User: The target is a bacterial DUF433 domain-containing protein: MGATTVKHIKHPYVSFSPKISRGAPVITGTRVRVTDVAIEYDRLGFSPDQIVEAHPHLTLEAVHDALSYYYENRVSLDQKIRKEKDFIKKLSSKSTSFLKKALG

The starting binder is a nanobody: EVQLVESGGGVVQPGGSLRLSCAASGFTLEFLILYWYRQAAGIERELIASINSDGYAFYVDSVKGRFTISRDNSENTMYLQMNSLRAEDTGLYYCATYFIDTDGYHLVWGQGTLVTVSS

Backbone model:
Amino acid sequence: MGATTVKHIKHPYVSFSPKISRGAPVITGTRVRVTDVAIEYDRLGFSPDQIVEAHPHLTLEAVHDALSYYYENRVSLDQKIRKEKDFIKKLSSKSTSFLKKALG
Amino acid sequence: EVQLVESGGGVVQPGGSLRLSCAASGFTLEFLILYWYRQAAGIERELIASINSDGYAFYVDSVKGRFTISRDNSENTMYLQMNSLRAEDTGLYYCATYFIDTDGYHLVWGQGTLVTVSS
Repeated sequence: MGATTVKHIKHPYVSFSPKISRGAPVITGTRVRVTDVAIEYDRLGFSPDQIVEAHPHLTLEAVHDALSYYYENRVSLDQKIRKEKDFIKKLSSKSTSFLKKALG
Repeated sequence: EVQLVESGGGVVQPGGSLRLSCAASGFTLEFLILYWYRQAAGIERELIASINSDGYAFYVDSVKGRFTISRDNSENTMYLQMNSLRAEDTGLYYCATYFIDTDGYHLVWGQGTLVTVSS
């Protein structure tokens, strides 16, 4: 009987599926991306308690596990966040031609 | 100017329905996380619903099954459909999201729209 080595997953509340968010890491059993949690916590200043209060199917364990995963993989995940940020900025600047005139 | 403008609030009887709208100008809502908050008199503003960029929605227990958050990216607008309204739903309803500039991410709030549920 050959041993099948199952890669130990340090983060039991983080999952991957090609069918969910194009394979981006999500909180297990949800469509909440790890990067969504990172944006709310690191960029928007929400506490983990505030994140759980607004998302009642999430637990503090899951939110903290997602944040732990984020910091462990911060280089690659920050690159994804930055790419998304730059893309959104381009969309917003195309729709803000009136705003540019008003500010000029 | 970057702004959010809520509309659709009003006076309704218990069991009634309202649809709140939140129109964004000066930036696109597409790919952002969108939020609805409410504030009853004398209480801190509470987050009641959110929807992520993939369209996946979240609700606090007190509104789950009665309220539906949605987005229409072509109209640059988010919505809150409120059904089976109760007196405790009375309050000022704010939409919120974030605006991104060179300095980073910034929360942006609407002015609020009043919902009164009374017999």

Where do they meet?

Reply: The nanobody covers helical target surfaces around Asp36 to Leu44 and Lys85 to Ser92, plus loops around Arg31 and His55. All structures here are computed, and each change in binding reflects how a prediction model rates that mutant's interface, with nothing measured.

User: What do F31T, F58L and Y59W do to the binder?

Reply: Phe31 rests on target Phe87, Ile88 and Leu91, and Phe58 on target Val32, His55 and His57, while Tyr59 grazes target Ala54 and Pro56. Computed binding goes down. No reliable pose emerges, but threonine may be too small for the hydrophobic patch under Phe31.

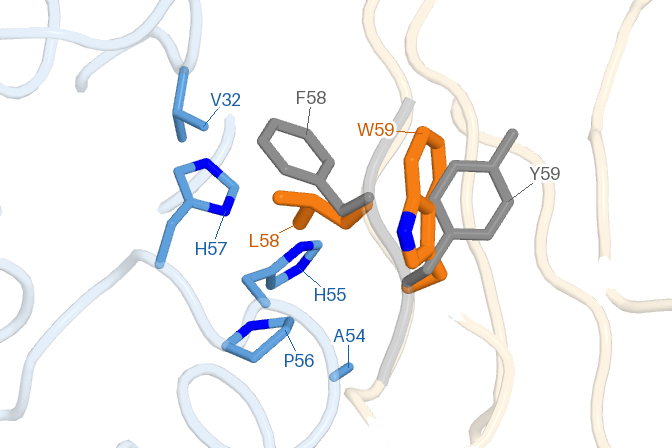
F58L and Y59W are overlaid on the earlier pose, with old side chains gray, new ones orange, and target residues, including Val32 and His55, blue. In every panel, a dashed line is a polar contact in that particular model; the text goes by what most predictions agree on, which may be fewer bonds.

User: And F58Y with I100Y?

Reply: The ring against target His55 gains a hydroxyl, and tyrosine replaces an isoleucine lying on target Lys85, Ile88 and Lys89. The modelled interface deteriorates relative to the start. Placement is uncertain; either larger side chain could crowd its site.

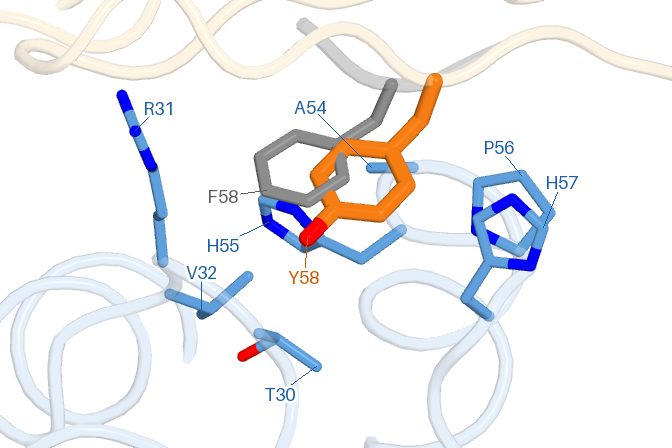
F58Y appears beside target Val32, His55 and His57.

User: What about F31V and S53N?

Reply: Phe31 covers the hydrophobic patch, while Ser53 skims target Arg33 and Glu84. This mutant is less likely to bind, by the model. It has no dependable pose, though losing the aromatic ring is again a plausible cause.

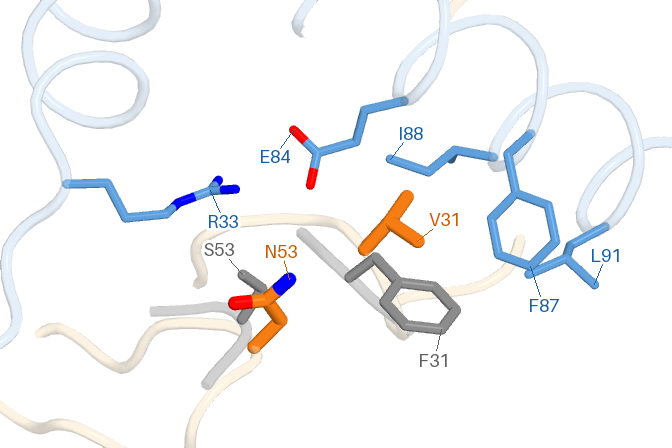
F31V and S53N are laid onto the earlier pose near target Arg33, Phe87 and Leu91.

User: N52R and I100L?

Reply: Asn52 hydrogen-bonds to target Asp36 and the Arg31 backbone, and Ile100 meets the target helix at Ile88. The pair is expected to reduce affinity sharply. The model cannot settle on a pose; arginine may be too long here.

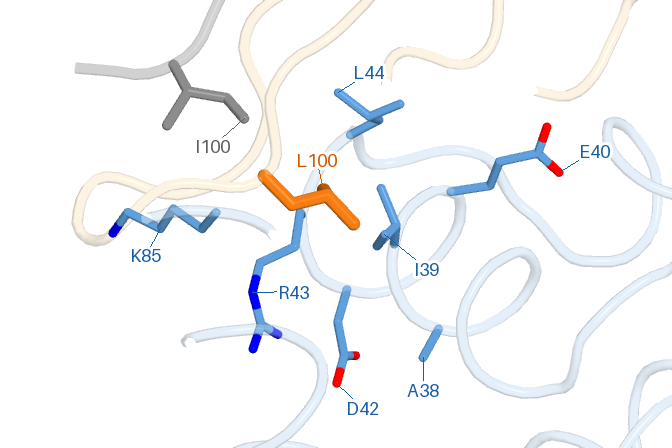
I100L is superimposed on the earlier pose with target Ile39, Arg43 and Lys85.

User: How do G26S and F31E fare?

Reply: Gly26 brushes target Ser92, Thr96 and Leu99, and Phe31 sits on the hydrophobic patch. Computed binding falls. The geometry is unresolved, but burying glutamate's charge there would probably be costly.

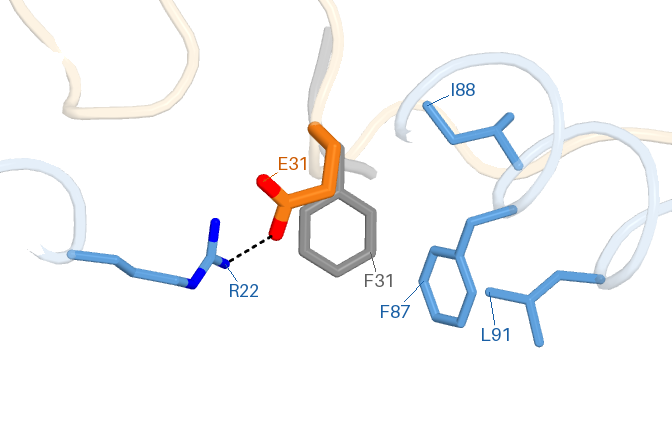
F31E is shown with target Phe87, Ile88 and Leu91.

User: F27H with F58N?

Reply: Phe27 lightly touches target Ser92, Ser95 and Thr96, while Phe58 leans on target Val32, His55 and His57. Computed binding is about unchanged, so the start remains the best design so far. His27 hydrogen-bonds to target Ser92 and Asn58 meets target Pro56, suggesting that the ring at 58 is dispensable, or that the effects cancel.

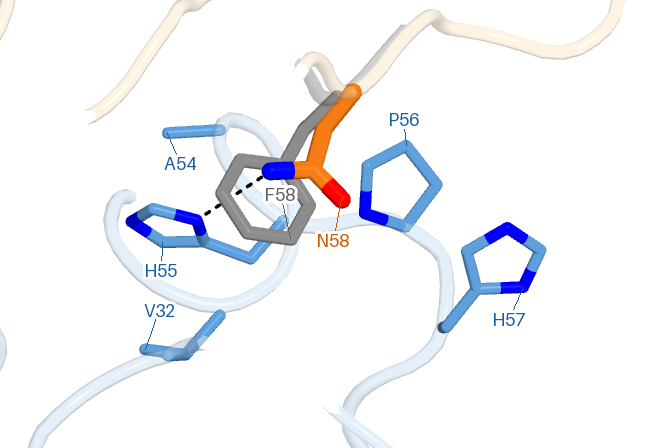
F58N appears with target Val32 and Ala54 to His57.

User: What about F58S and T102D?

Reply: That same ring goes, along with a threonine that scarcely reaches target Lys89. The modelled interface improves greatly, making this the best design so far. Asp102 forms a salt bridge with target Lys89, while Ser58 only grazes the target. Binder Asp54 gains a backbone hydrogen bond to target Arg31, and binder Tyr56 reaches target Thr30 and Val32, though binder Tyr98 leaves target Ile39. Charge pairing and extra room for CDR2 may both contribute.

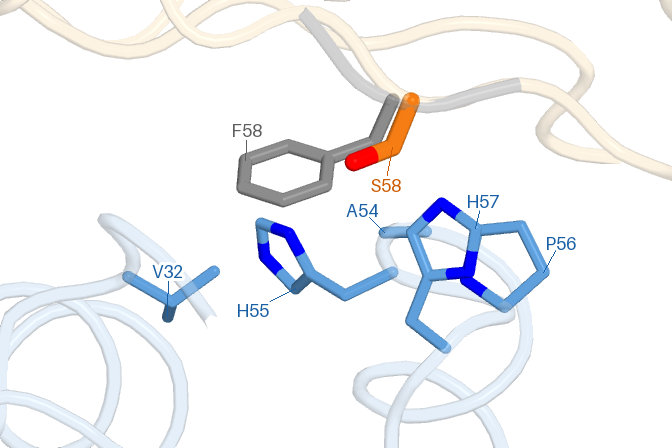
F58S is drawn beside target Ala54, His55 and Pro56.

User: From that design, what do S58F and I100V do?

Reply: Ser58 skims target Ala54 to Pro56, and Ile100 contacts target Lys85, Ile88 and Lys89. Computed binding goes down. Val100 keeps those partners and Phe58 regains its old ones, but CDR2 loses hydrogen bonds to target Arg31 and Asp36. The ring may be displacing its neighbours.

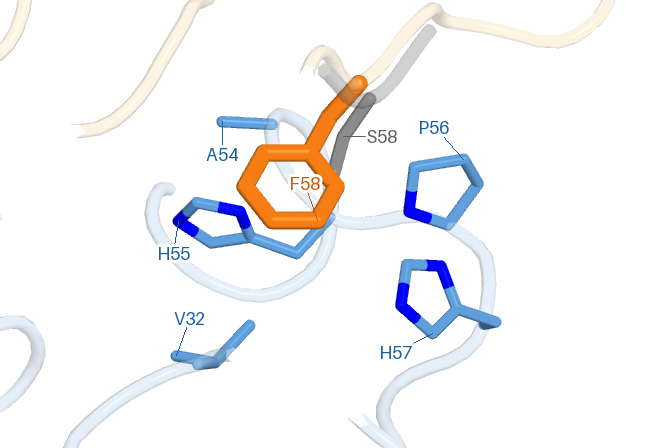
S58F appears with target Val32, His55 and His57.

User: F27N, E30L and L32F?

Reply: Phe27 brushes target Ser92, Glu30 grazes target Ile88 and Leu91, and Leu32 presses on that same Ile88. The model finds this mutant far less likely to bind. Without a trustworthy pose, the contacts cannot explain why.

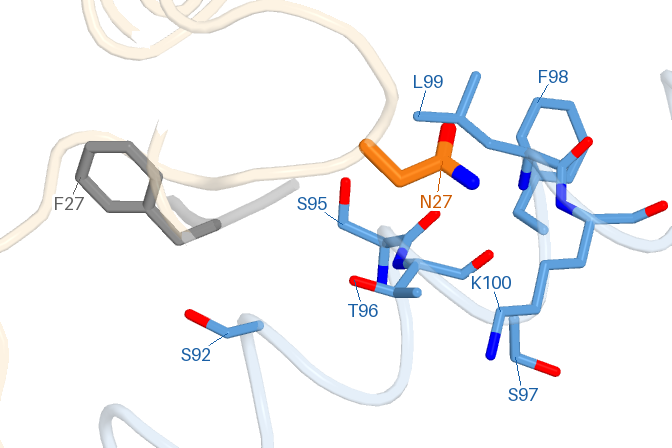
F27N is overlaid on the earlier pose near target Ser92, Ser95 and Thr96.

User: And N52D, Y98F and D101G?

Reply: Asn52 bonds to target Arg31 and Asp36, Tyr98 lies against target Leu44, and Asp101 skims target Lys85 and Lys89. The modelled interface deteriorates badly, leaving no clear pose. Repulsion between the new Asp52 and target Asp36 is one possibility.

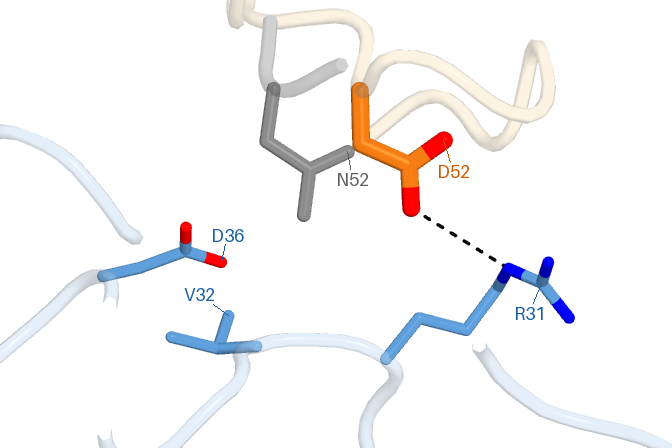
N52D is shown with target Arg31, Val32 and Asp36.

User: What happens with L32V, I33L and Y56K?

Reply: Leu32 touches target Ile88, Ile33 meets target Asp36 and Glu40, and Tyr56 covers target Thr30 to Val32. Computed binding drops steeply. Lys56 finds no stable partner, and CDR2 loses hydrogen bonds to target Ser21, Arg31 and Asp36. Lysine probably suits the positive Arg31 poorly.

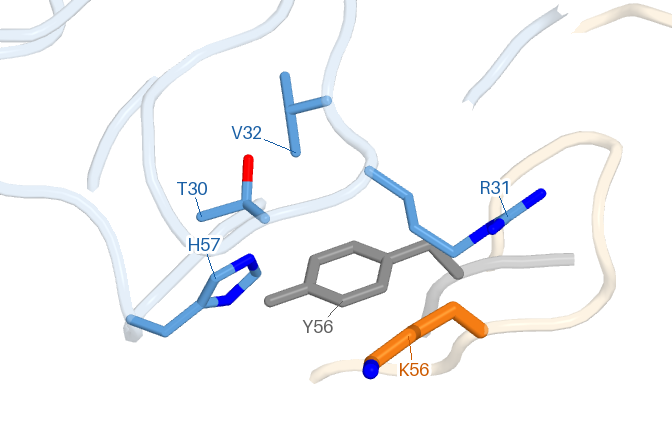
Y56K appears beside target Thr30, Arg31 and Val32.

User: F27Y, Y56F and Y98V?

Reply: Phe27 grazes target Ser92, Tyr56 spans target Thr30 to Val32, and Tyr98 contacts target Leu44. These substitutions are expected to reduce affinity greatly. Tyr27, Phe56 and Val98 find similar partners, but binder Ile33 loses target Glu40, and binder Asn52 its bond to target Asp36. Those shifts hardly explain so large a drop.

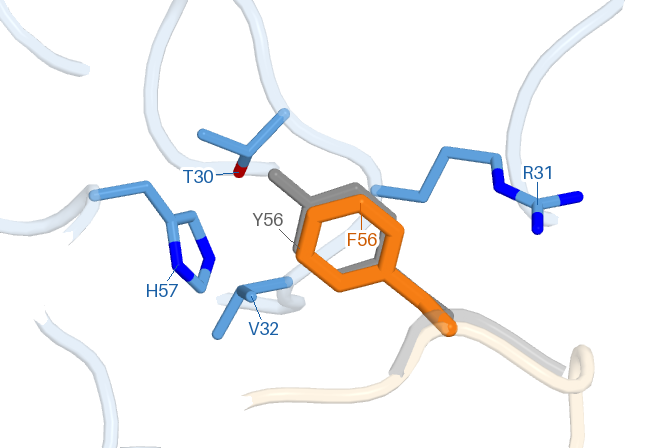
Y56F is drawn with target Arg31, Val32 and His57.

User: How about D54K, Y59E and Y105F?

Reply: Asp54 hydrogen-bonds to target Ser21 and Arg31, Tyr59 brushes target Pro56, and Tyr105 rests on target Ile39, Arg43 and Lys85. Binding becomes much less likely, by the model. The pose is uncertain, but target Arg31 could repel the new lysine.

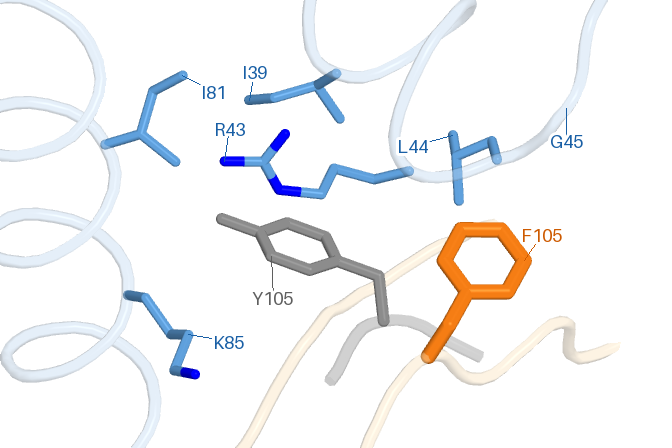
Y105F is laid onto the earlier pose by target Ile39, Arg43 and Lys85.

User: I33F and S50D?

Reply: Ile33 sits against target Asp36 and Glu40, and Ser50 hydrogen-bonds to the backbone of target Ala54. Computed binding plunges, with no convincing pose. Added bulk or negative charge may fit badly near this acidic surface.

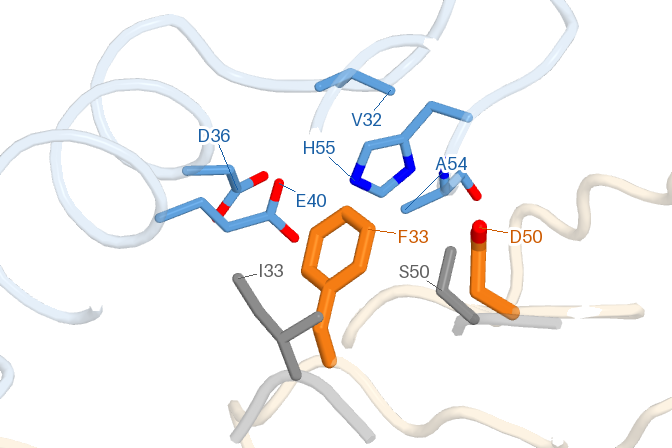
I33F and S50D appear with target Asp36, Glu40 and Ala54.

User: Y56N, S58M and Y59M?

Reply: Tyr56 covers target Thr30 to Val32, while Ser58 and Tyr59 both skim target Pro56. The modelled interface deteriorates severely. Met58 lies against target Glu53, His55 and Pro56, but Asn56 makes only glancing contact and Met59 nothing steady. Losing the ring and refilling position 58 may both unsettle CDR2.

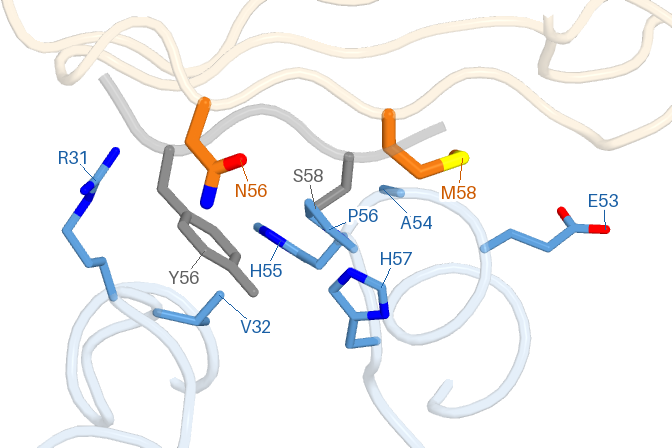
S58M and Y56N are shown with target Arg31, Glu53, His55 and Pro56.

User: What do Y35R, D54E and I100V do?

Reply: Tyr35 hydrogen-bonds to target Glu40 and touches target Phe46, Asp54 bonds to target Ser21 and Arg31, and Ile100 meets the target helix at Ile88. Computed binding goes up, and this becomes the best design so far. Arg35 forms a salt bridge with target Glu40 and hydrogen-bonds to target His55 and the Ala54 backbone. Glu54 bonds to target Ser21, and Val100 keeps the helix contacts. Binder Leu47 and Asp61 gain contacts along target His55 to His57, although binder Ser50 and Asn52 lose their bonds to target Ala54 and Asp36, respectively. Arginine's charge and reach plausibly help, but no mutant isolates it.

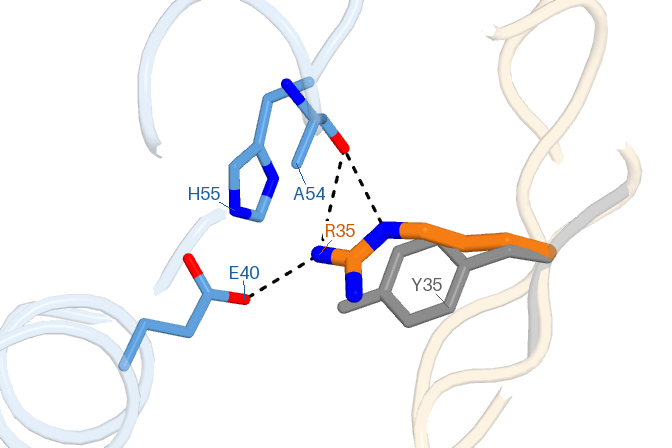
Y35R appears with target Glu40, Ala54 and His55, with the old binder laid onto the new pose.

User: And N52L with E54D?

Reply: Asn52 now bonds only to the backbone of target Arg31, and Glu54 engages target Ser21. The pair is expected to enhance affinity and is kept. Leu52 nestles against target Arg31 and Val32, while the restored Asp54 forms a salt bridge with that arginine. Nonpolar contact and charge pairing may together outweigh the lost hydrogen bonds.

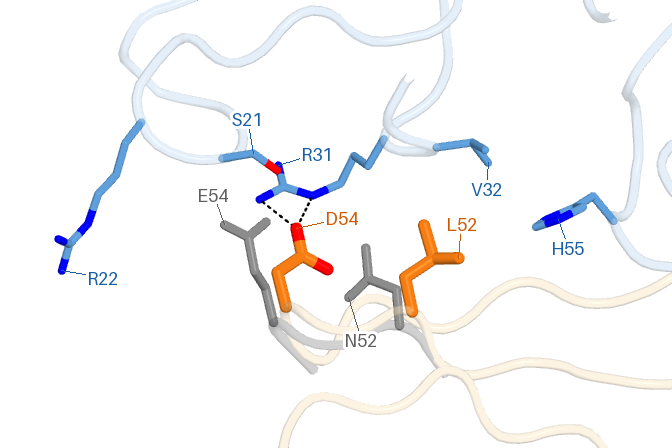
E54D and N52L are drawn with target Ser21, Arg31 and Val32.

User: Which design ranks highest overall?

Reply: The one carrying Y35R, N52L, F58S, I100V and T102D, whose confidently modelled interface is far better than the start's: EVQLVESGGGVVQPGGSLRLSCAASGFTLEFLILRWYRQAAGIERELIASILSDGYASYVDSVKGRFTISRDNSENTMYLQMNSLRAEDTGLYYCATYFVDDDGYHLVWGQGTLVTVSS

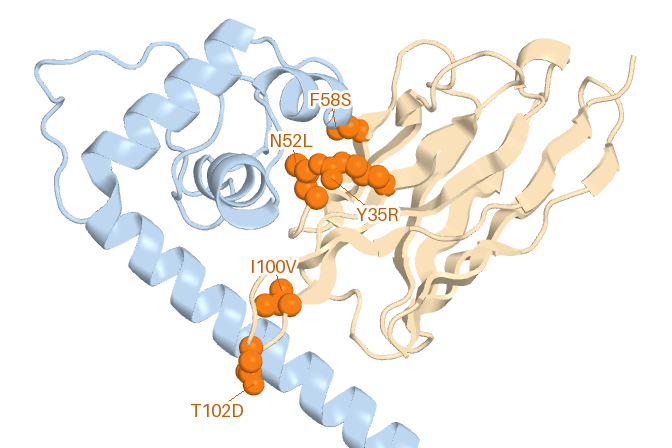
The whole complex shows the target in pale blue and the binder in pale orange, with side chains that differ from the start as orange spheres.

User: What does this target want from a binder?

Reply: The predictions favor hydrophobic contact supported by matched charges. Binder Phe31, Leu32 and Val100 cover the target helix around Ile88, while binder Tyr98, Tyr105 and Leu107 gather at target Leu44. Leucine at binder position 52 and tyrosine at 56 suit the target's Arg31 loop. Binder Arg35, Asp54 and Asp102 pair with target Glu40, Arg31 and Lys89, respectively, and a small serine suits binder position 58.

They disfavor losing the binder's rings at 31 or 56, bulk at 58, aromatics at 32, 33 or 100, charge at 52, and lysine at 54 or 56. Because the substitutions come in groups, each preference remains an inference.